The starting design is a 66-residue minibinder of two helices, and the model finds no convincing way to seat it on its target, a DUF1540 domain-containing protein from Eubacteriales.

Target: MPFLSCSAVKCIYNEDNYCRKGDILVEGNQAQEACETCCSSFREDEGGMTAKNSAGEPSGKIQVDCTACNCRYNENEKCQAGQIAIAGSSACQCRQTECSTFSKE

Starting binder: GKLSAEEKEELERIKEINAEMKGITKDGLREAQASGKASPEIIEAYRAVLRMYRALDRALDALLAQ

The predicted pose of the binder on its target:
Amino acid sequence: MPFLSCSAVKCIYNEDNYCRKGDILVEGNQAQEACETCCSSFREDEGGMTAKNSAGEPSGKIQVDCTACNCRYNENEKCQAGQIAIAGSSACQCRQTECSTFSKE
Amino acid sequence: GKLSAEEKEELERIKEINAEMKGITKDGLREAQASGKASPEIIEAYRAVLRMYRALDRALDALLAQ
């Protein structure tokens, strides 16, 4: 399970650059570069609708499922990297995020 | 150096616009790839635009970190 740092501070699951969700999906099945990936688990807080349901403890280690089969860390649609970073400090939609750790084989 | 609160707010607005444009470009690339009809030159053009937005985002982050 990778350690996750996430800069998508508008996500309801983000707490101090950790993720409270416990698992995420990174999409990018045809990606050749990191900017073609995204965290599809991202959800913007729109008035507290799901904040209570995301109230797990923040964790550095999380399960990362990933469709970016061109990434060197992808094994059977799971991320095997020791650490990953999700970028998107200004993102209000999942498509505006990316996995900045993506590395093409 | 140091940025005023107003300058930081303006840079944050630019970052939001950059994020929106990057998202639109990612959608365009996805649609072009799914069509099977986009030329390699068109696919590369989308990727070049995405690289420009990524570079701008990095530059904006560096300015905001001062």
């Amino acid at each position: 399970m990778p350690f996750l740092s996430c800069s998508a501070v508008k996500c309801i699951y983000n707490e101090d650059n950790y993720c409270r969700k416990g698992d995420i999906l990174v999409e990018g099945n045809q990606a050749q570069e990191a900017c073609e990936t995204c965290c599809s688990s991202f959800r913007e807080d729109e008035g507290g609708m799901t904040a209570k349901n995301s109230a797990g403890e923040p964790s550095g280690k999380i399960q990362v499922d990933c469709t970016a089969c061109n990434c060197r860390y992808n094994e059977n649609e799971k991320c095997q990297a020791g650490q990953i970073a999700i970028a998107g400090s200004s993102a209000c939609q999942c498509r505006q995020t990316e996995c900045s750790t993506f590395s093409k084989e | 150096g140091k940025l005023s609160a107003e300058e930081k707010e303006e840079l944050e607005r630019i970052k939001e616009i950059n994020a929106e444009m990057k998202g639109i470009t990612k959608d365009g690339l996805r649609e072009a790839q799914a069509s099977g009809k986009a030329s390699p030159e068109i696919i590369e053009a989308y990727r070049a635009v995405l690289r420009m937005y990524r570079a701008l985002d990095r530059a904006l982050d560096a300015l905001l970190a001062q």

All structures and outcomes here are computed predictions, and none has been checked by experiment.

## Mutant 1

K26A with R51E is predicted to bind worse than the start. Each helix loses a positive charge, but neither design docks reliably, so contacts cannot explain the difference. The start remains the best design so far.

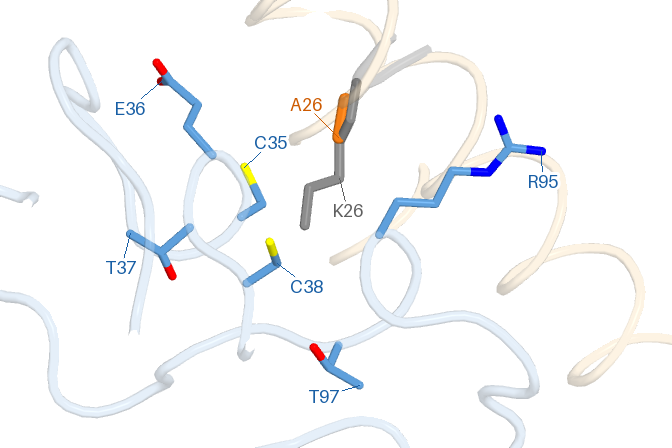
K26A near target C35, E36 and R95, with the old side chain gray, the new one orange and target residues blue. These views use one predicted model apiece and draw its polar contacts as dashes; the discussion ignores those that don't recur across predictions.

## Mutant 2

E16V, K22F and I24E, all in helix 1, are predicted to bind far more tightly. A defined pose appears: F22 lies against target C35 and Q96, E24 forms a salt bridge with target R95, and V16 grazes target K10 and S90. The aromatic ring and the charge pair plausibly anchor the helix, though their shares cannot be separated. All three swaps are carried forward.

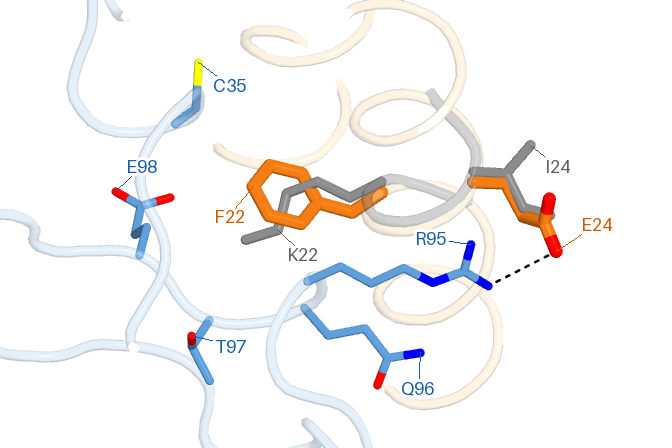
K22F and I24E beside target C35, R95 and Q96.

## Mutant 3

K26I, Q33K and R58Q are expected to hurt. Binder K26 hydrogen bonds to the target backbone at C35, T37, R95 and T97, whereas isoleucine, lacking an amine, only rests against R95. That loss probably outweighs the new salt bridge from K33 to target E36. Q58 gives up a faint contact with target E98. Mutant 2 stays the best design so far.

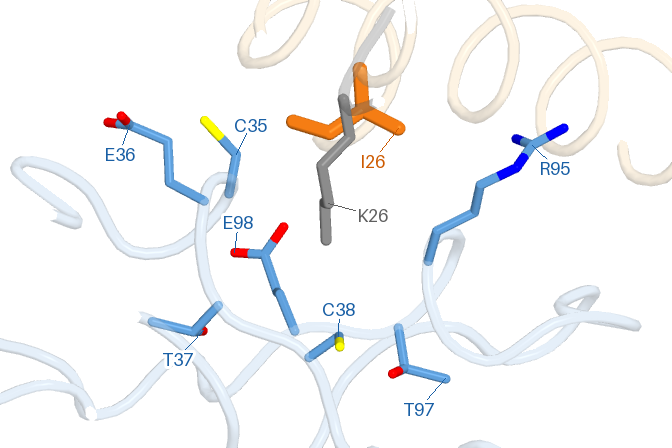
K26I among target C35, T37, R95 and T97.

## Mutant 4

A19G with F22L is predicted to bind more weakly. Glycine trades alanine's contact with target S90 for a backbone hydrogen bond to target Q96. Leucine only skims target R95 and Q96 and misses C35, suggesting that it fills the site less well than the ring. Both swaps are dropped.

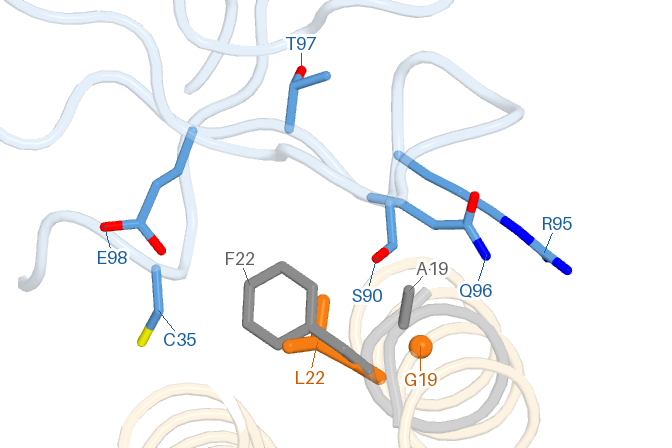
F22L and A19G near target C35, S90 and Q96.

## Mutant 5

The prediction for E20D, L29R and R51M is much weaker binding. D20 gains a hydrogen bond to target Q96, and R29 a salt bridge to target E36. However, M51 cannot keep arginine's salt bridge to target E33, and binder K26 loses its bond to the target C35 backbone. These losses may matter more, and mutant 2 stands.

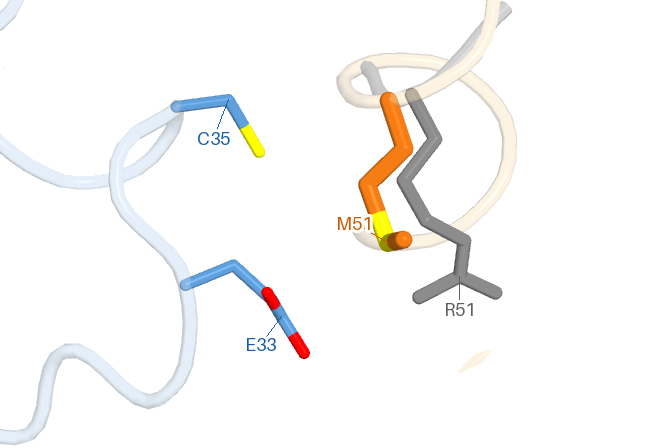
R51M beside target E33 and C35.

## Mutant 6

V16A, A19R and R47F are predicted to be very damaging, and the binder no longer docks reliably. R47 had lain against target Q32 and paired with target E36, a charge match that phenylalanine cannot make. Arginine may also be too large where A19 met target S90. None is kept.

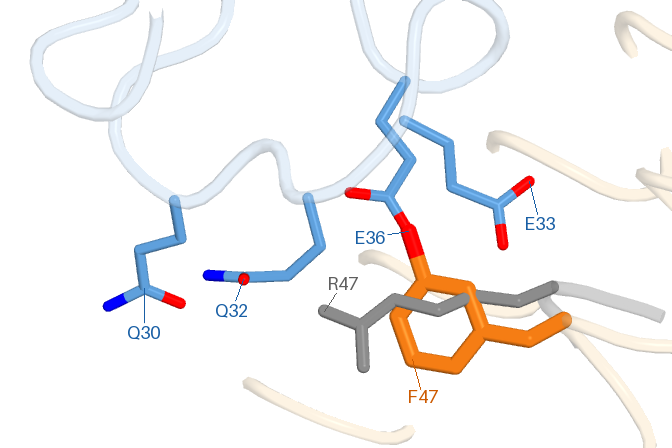
R47F near target Q32, E33 and E36.

## Mutant 7

G23S with E24D is predicted to bind far worse. Serine presses against target R95, which glycine only brushed. Aspartate keeps the charge of E24 but loses its salt bridge to that arginine, perhaps for lack of reach. Binder K26 also loses packing against target E36 and R95. The pair is discarded.

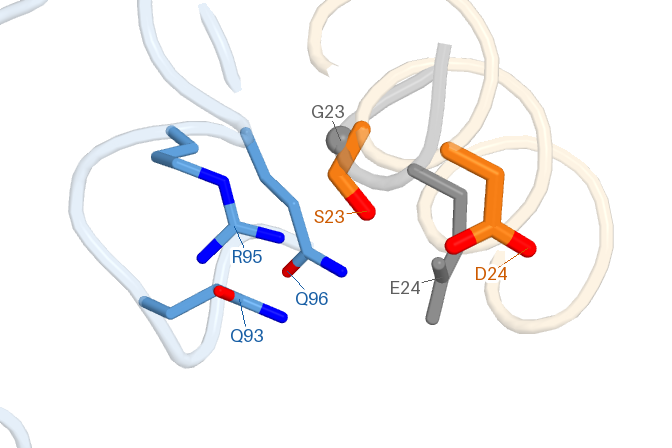
G23S and E24D beside target R95 and Q96.

## Mutant 8

K26E, D27N and L29V are expected to hurt badly. No dependable pose remains. Glutamate puts a negative charge where lysine donated hydrogen bonds to the target backbone, a likely mismatch. Asparagine removes the charge that paired D27 with target R95, and valine shortens the side chain that met target E36. Mutant 2 remains the reference.

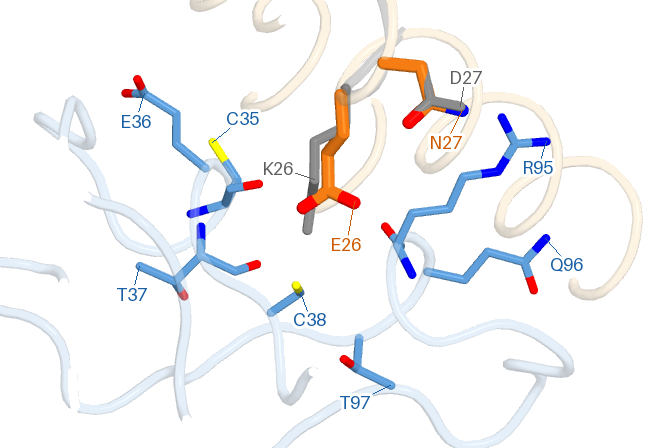
K26E and D27N, laid onto the earlier design's pose, near target C35, T37, R95 and T97.

## Mutant 9

With L29D, R47V and R51Y, predicted binding is far weaker, and the binder's placement becomes uncertain. The two arginines had formed salt bridges with target E36 and E33, and aspartate now replaces a leucine that touched E36. The binder probably turns too negative for this acidic patch, and the swaps are set aside.

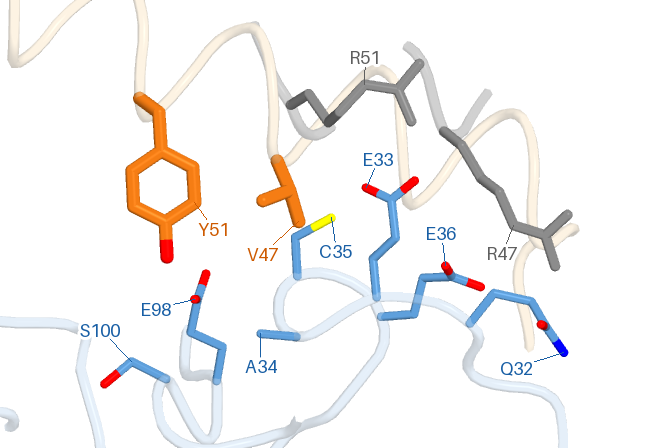
R51Y and R47V, laid onto the earlier design's pose, near target Q32, E33 and E36.

## Mutant 10

A19T, G23A and Q33E are predicted to bind much worse. T19 and A23 add contacts around target R95 and Q96, but binder K26 stops packing against R95. The binder's new E33 also sits near the like charge of target E36, where glutamine had hydrogen bonded to target Q30. Repulsion or crowding could be responsible. Mutant 2 is retained.

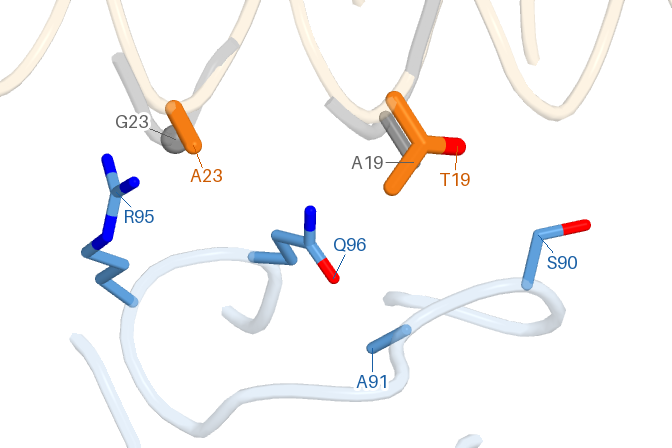
A19T and G23A near target S90, R95 and Q96.

## Mutant 11

L29F with L50A is predicted to be highly damaging. Position 29 still touches target E36 and position 50 still touches target C35, while binder K26 and Q33 lose packing against target E36 and Q30, respectively. These modest changes do not fully explain the drop. Both leucines stay.

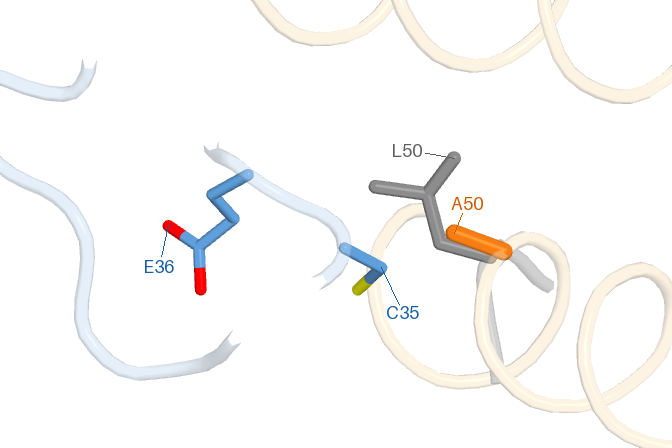
L50A beside target C35 and E36.

## Mutant 12

D27F, R30E and L50D are expected to hurt severely, leaving the model unable to place the binder. Phenylalanine cannot replace the salt bridge from D27 to target R95. The other swaps bring acids to where R30 brushed target E27 and E36 and where L50 covered target C35, both likely poor settings for negative charge. None is carried forward.

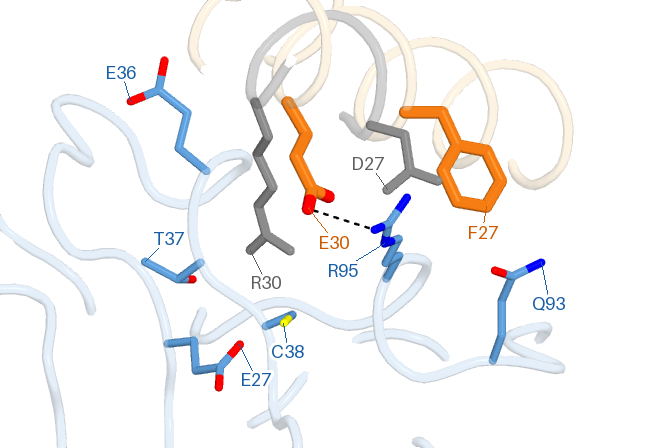
R30E and D27F near target E27, E36 and R95.

## Mutant 13

Far weaker binding is predicted for A19S with F22V. Serine adds a hydrogen bond to target Q96, but valine loses the ring's contacts with target C35 and Q96 and merely grazes R95. Binder K15 also lets go of target S89 and S90. As with leucine, a smaller side chain at 22 seems to underfill the site. Mutant 2 stands.

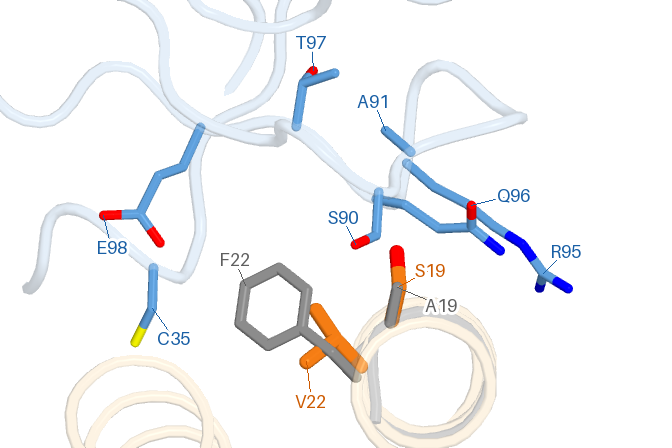
A19S and F22V near target C35, S90, R95 and Q96.

## Mutant 14

K15D with R51Q is predicted to bind much more weakly. Position 15 shifts its hydrogen bond from target S89 to S90 and loses its packing there. At 51, a neutral hydrogen bond replaces the salt bridge and packing with target E33. Polar contact alone appears not to replace these long, basic side chains, so both are retained.

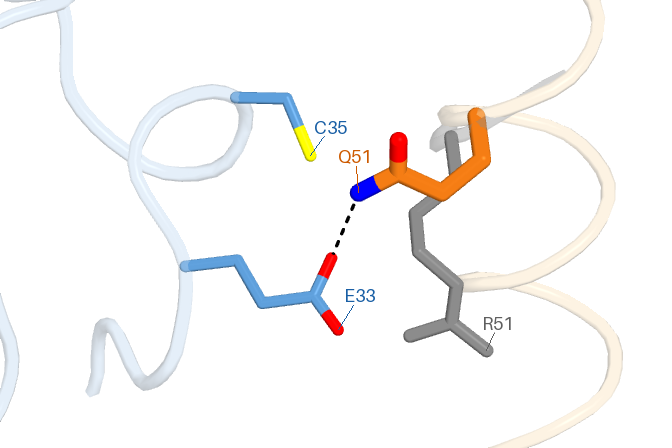
R51Q beside target E33 and C35.

## Mutant 15

K15Q, G23H and R51H are predicted to be very damaging. The pose dissolves, including the contacts of K15 with target S89 and S90. Histidine may crowd target R95 and Q96 at position 23, and at 51 it is shorter than arginine and mostly uncharged, a poorer partner for target E33. Mutant 2 is still the best design so far.

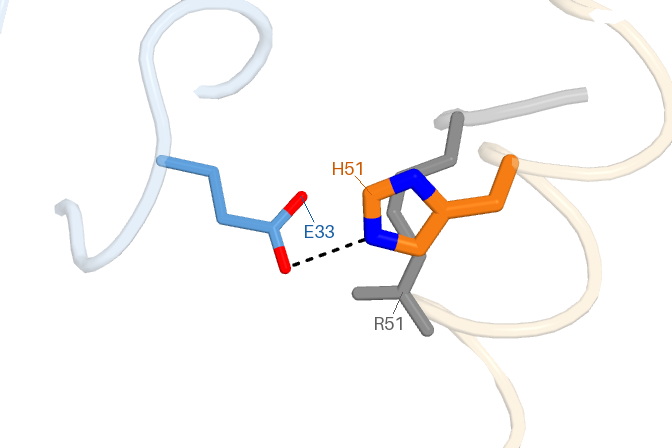
R51H beside target E33.

## Mutant 16

V49M with R54S, both in helix 2, is predicted to bind far better. Position 49 has no lasting target contact before or after. S54 hydrogen bonds to target E98 in place of arginine's salt bridge. Binder F22 now reaches E98 too, while R30 bonds to the backbone of target E36 and L50 rests against that residue. The smaller serine may let the helices settle closer to the target, though methionine could contribute indirectly. This becomes the best design so far.

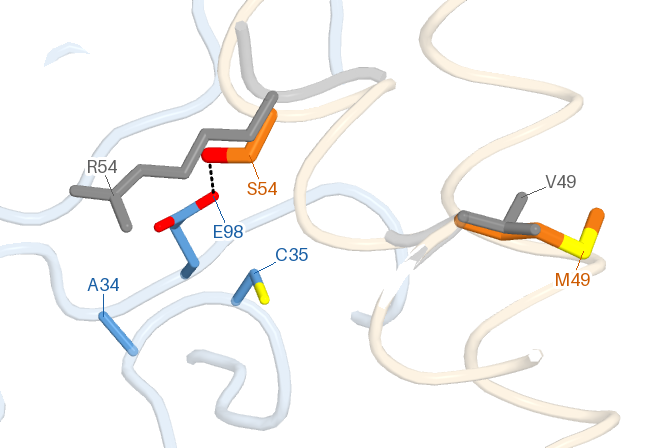
R54S and V49M with target A34, C35 and E98.

## Mutant 17

F22L with E24I is predicted to bind worse than mutant 16. Leucine keeps target Q96 but loses C35 and E98, and isoleucine gives up the salt bridge to target R95. Binder L50 also slips off target C35. This again suggests that the ring and the acid are useful, and both stay.

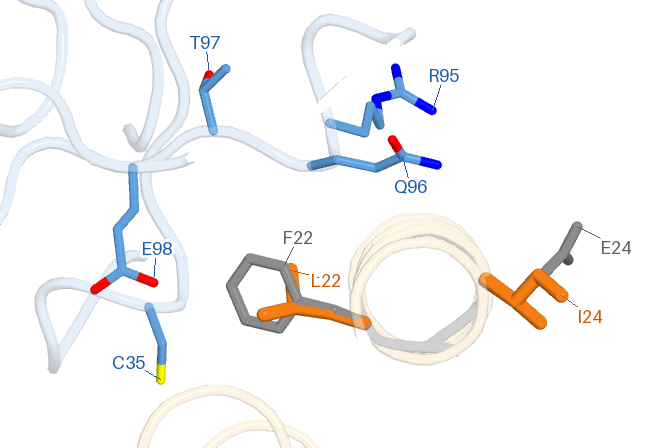
F22L and E24I near target C35, R95, Q96 and E98.

## Mutant 18

L29Y with R51K is expected to hurt. Tyrosine adds a hydrogen bond to target E36, but lysine, although positive, lies against target E33 and C35 without arginine's salt bridge. Binder F22 and R30 also lose the contacts gained in mutant 16. Arginine's shape may matter as well as its charge. Neither swap is kept.

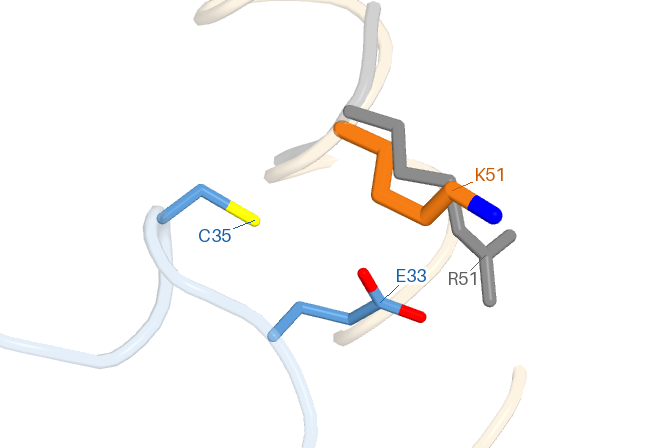
R51K beside target E33 and C35.

## What the predictions favor

The overall best is mutant 16, which carries E16V, K22F, I24E, V49M and R54S. It has a confident modelled interface and is predicted to bind far better than the start.

Final binder: GKLSAEEKEELERIKVINAEMFGETKDGLREAQASGKASPEIIEAYRAMLRMYSALDRALDALLAQ

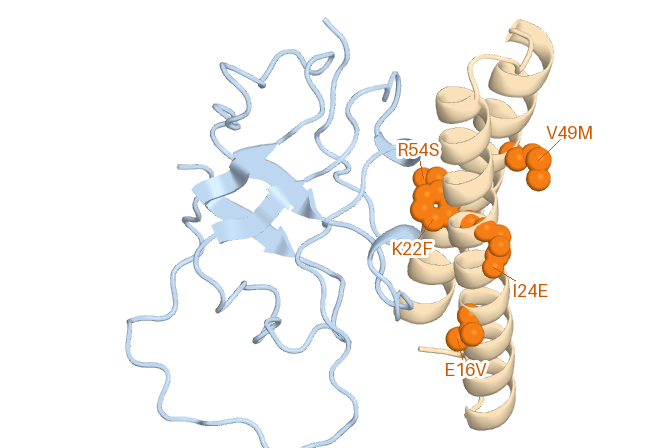
The final complex, with the target pale blue, the binder pale orange and side chains that differ from the start as orange spheres.

No swap was tested alone, so these preferences are inferences. On helix 1, the predictions favor lysine at 26 to bond with the target backbone at C35, T37, R95 and T97, an aromatic ring at 22 against target C35, Q96 and E98, and acids at 24 and 27 for target R95. Binder K15 meets target S89 and S90, and L29 and R30 meet target E36.

On helix 2, they favor arginines at 47 and 51 for target E36 and E33, leucine at 50 over target C35, and a small polar serine at 54 beside target E98, tested only together with M49. Binder D61 adds a hydrogen bond to target S89.

They disfavor shrinking F22, shortening E24, replacing K26 or R51, enlarging A19 or G23, and placing acids near target E33 and E36. An extra hydrogen bond or salt bridge is not expected to help when the central contacts are weakened to get it.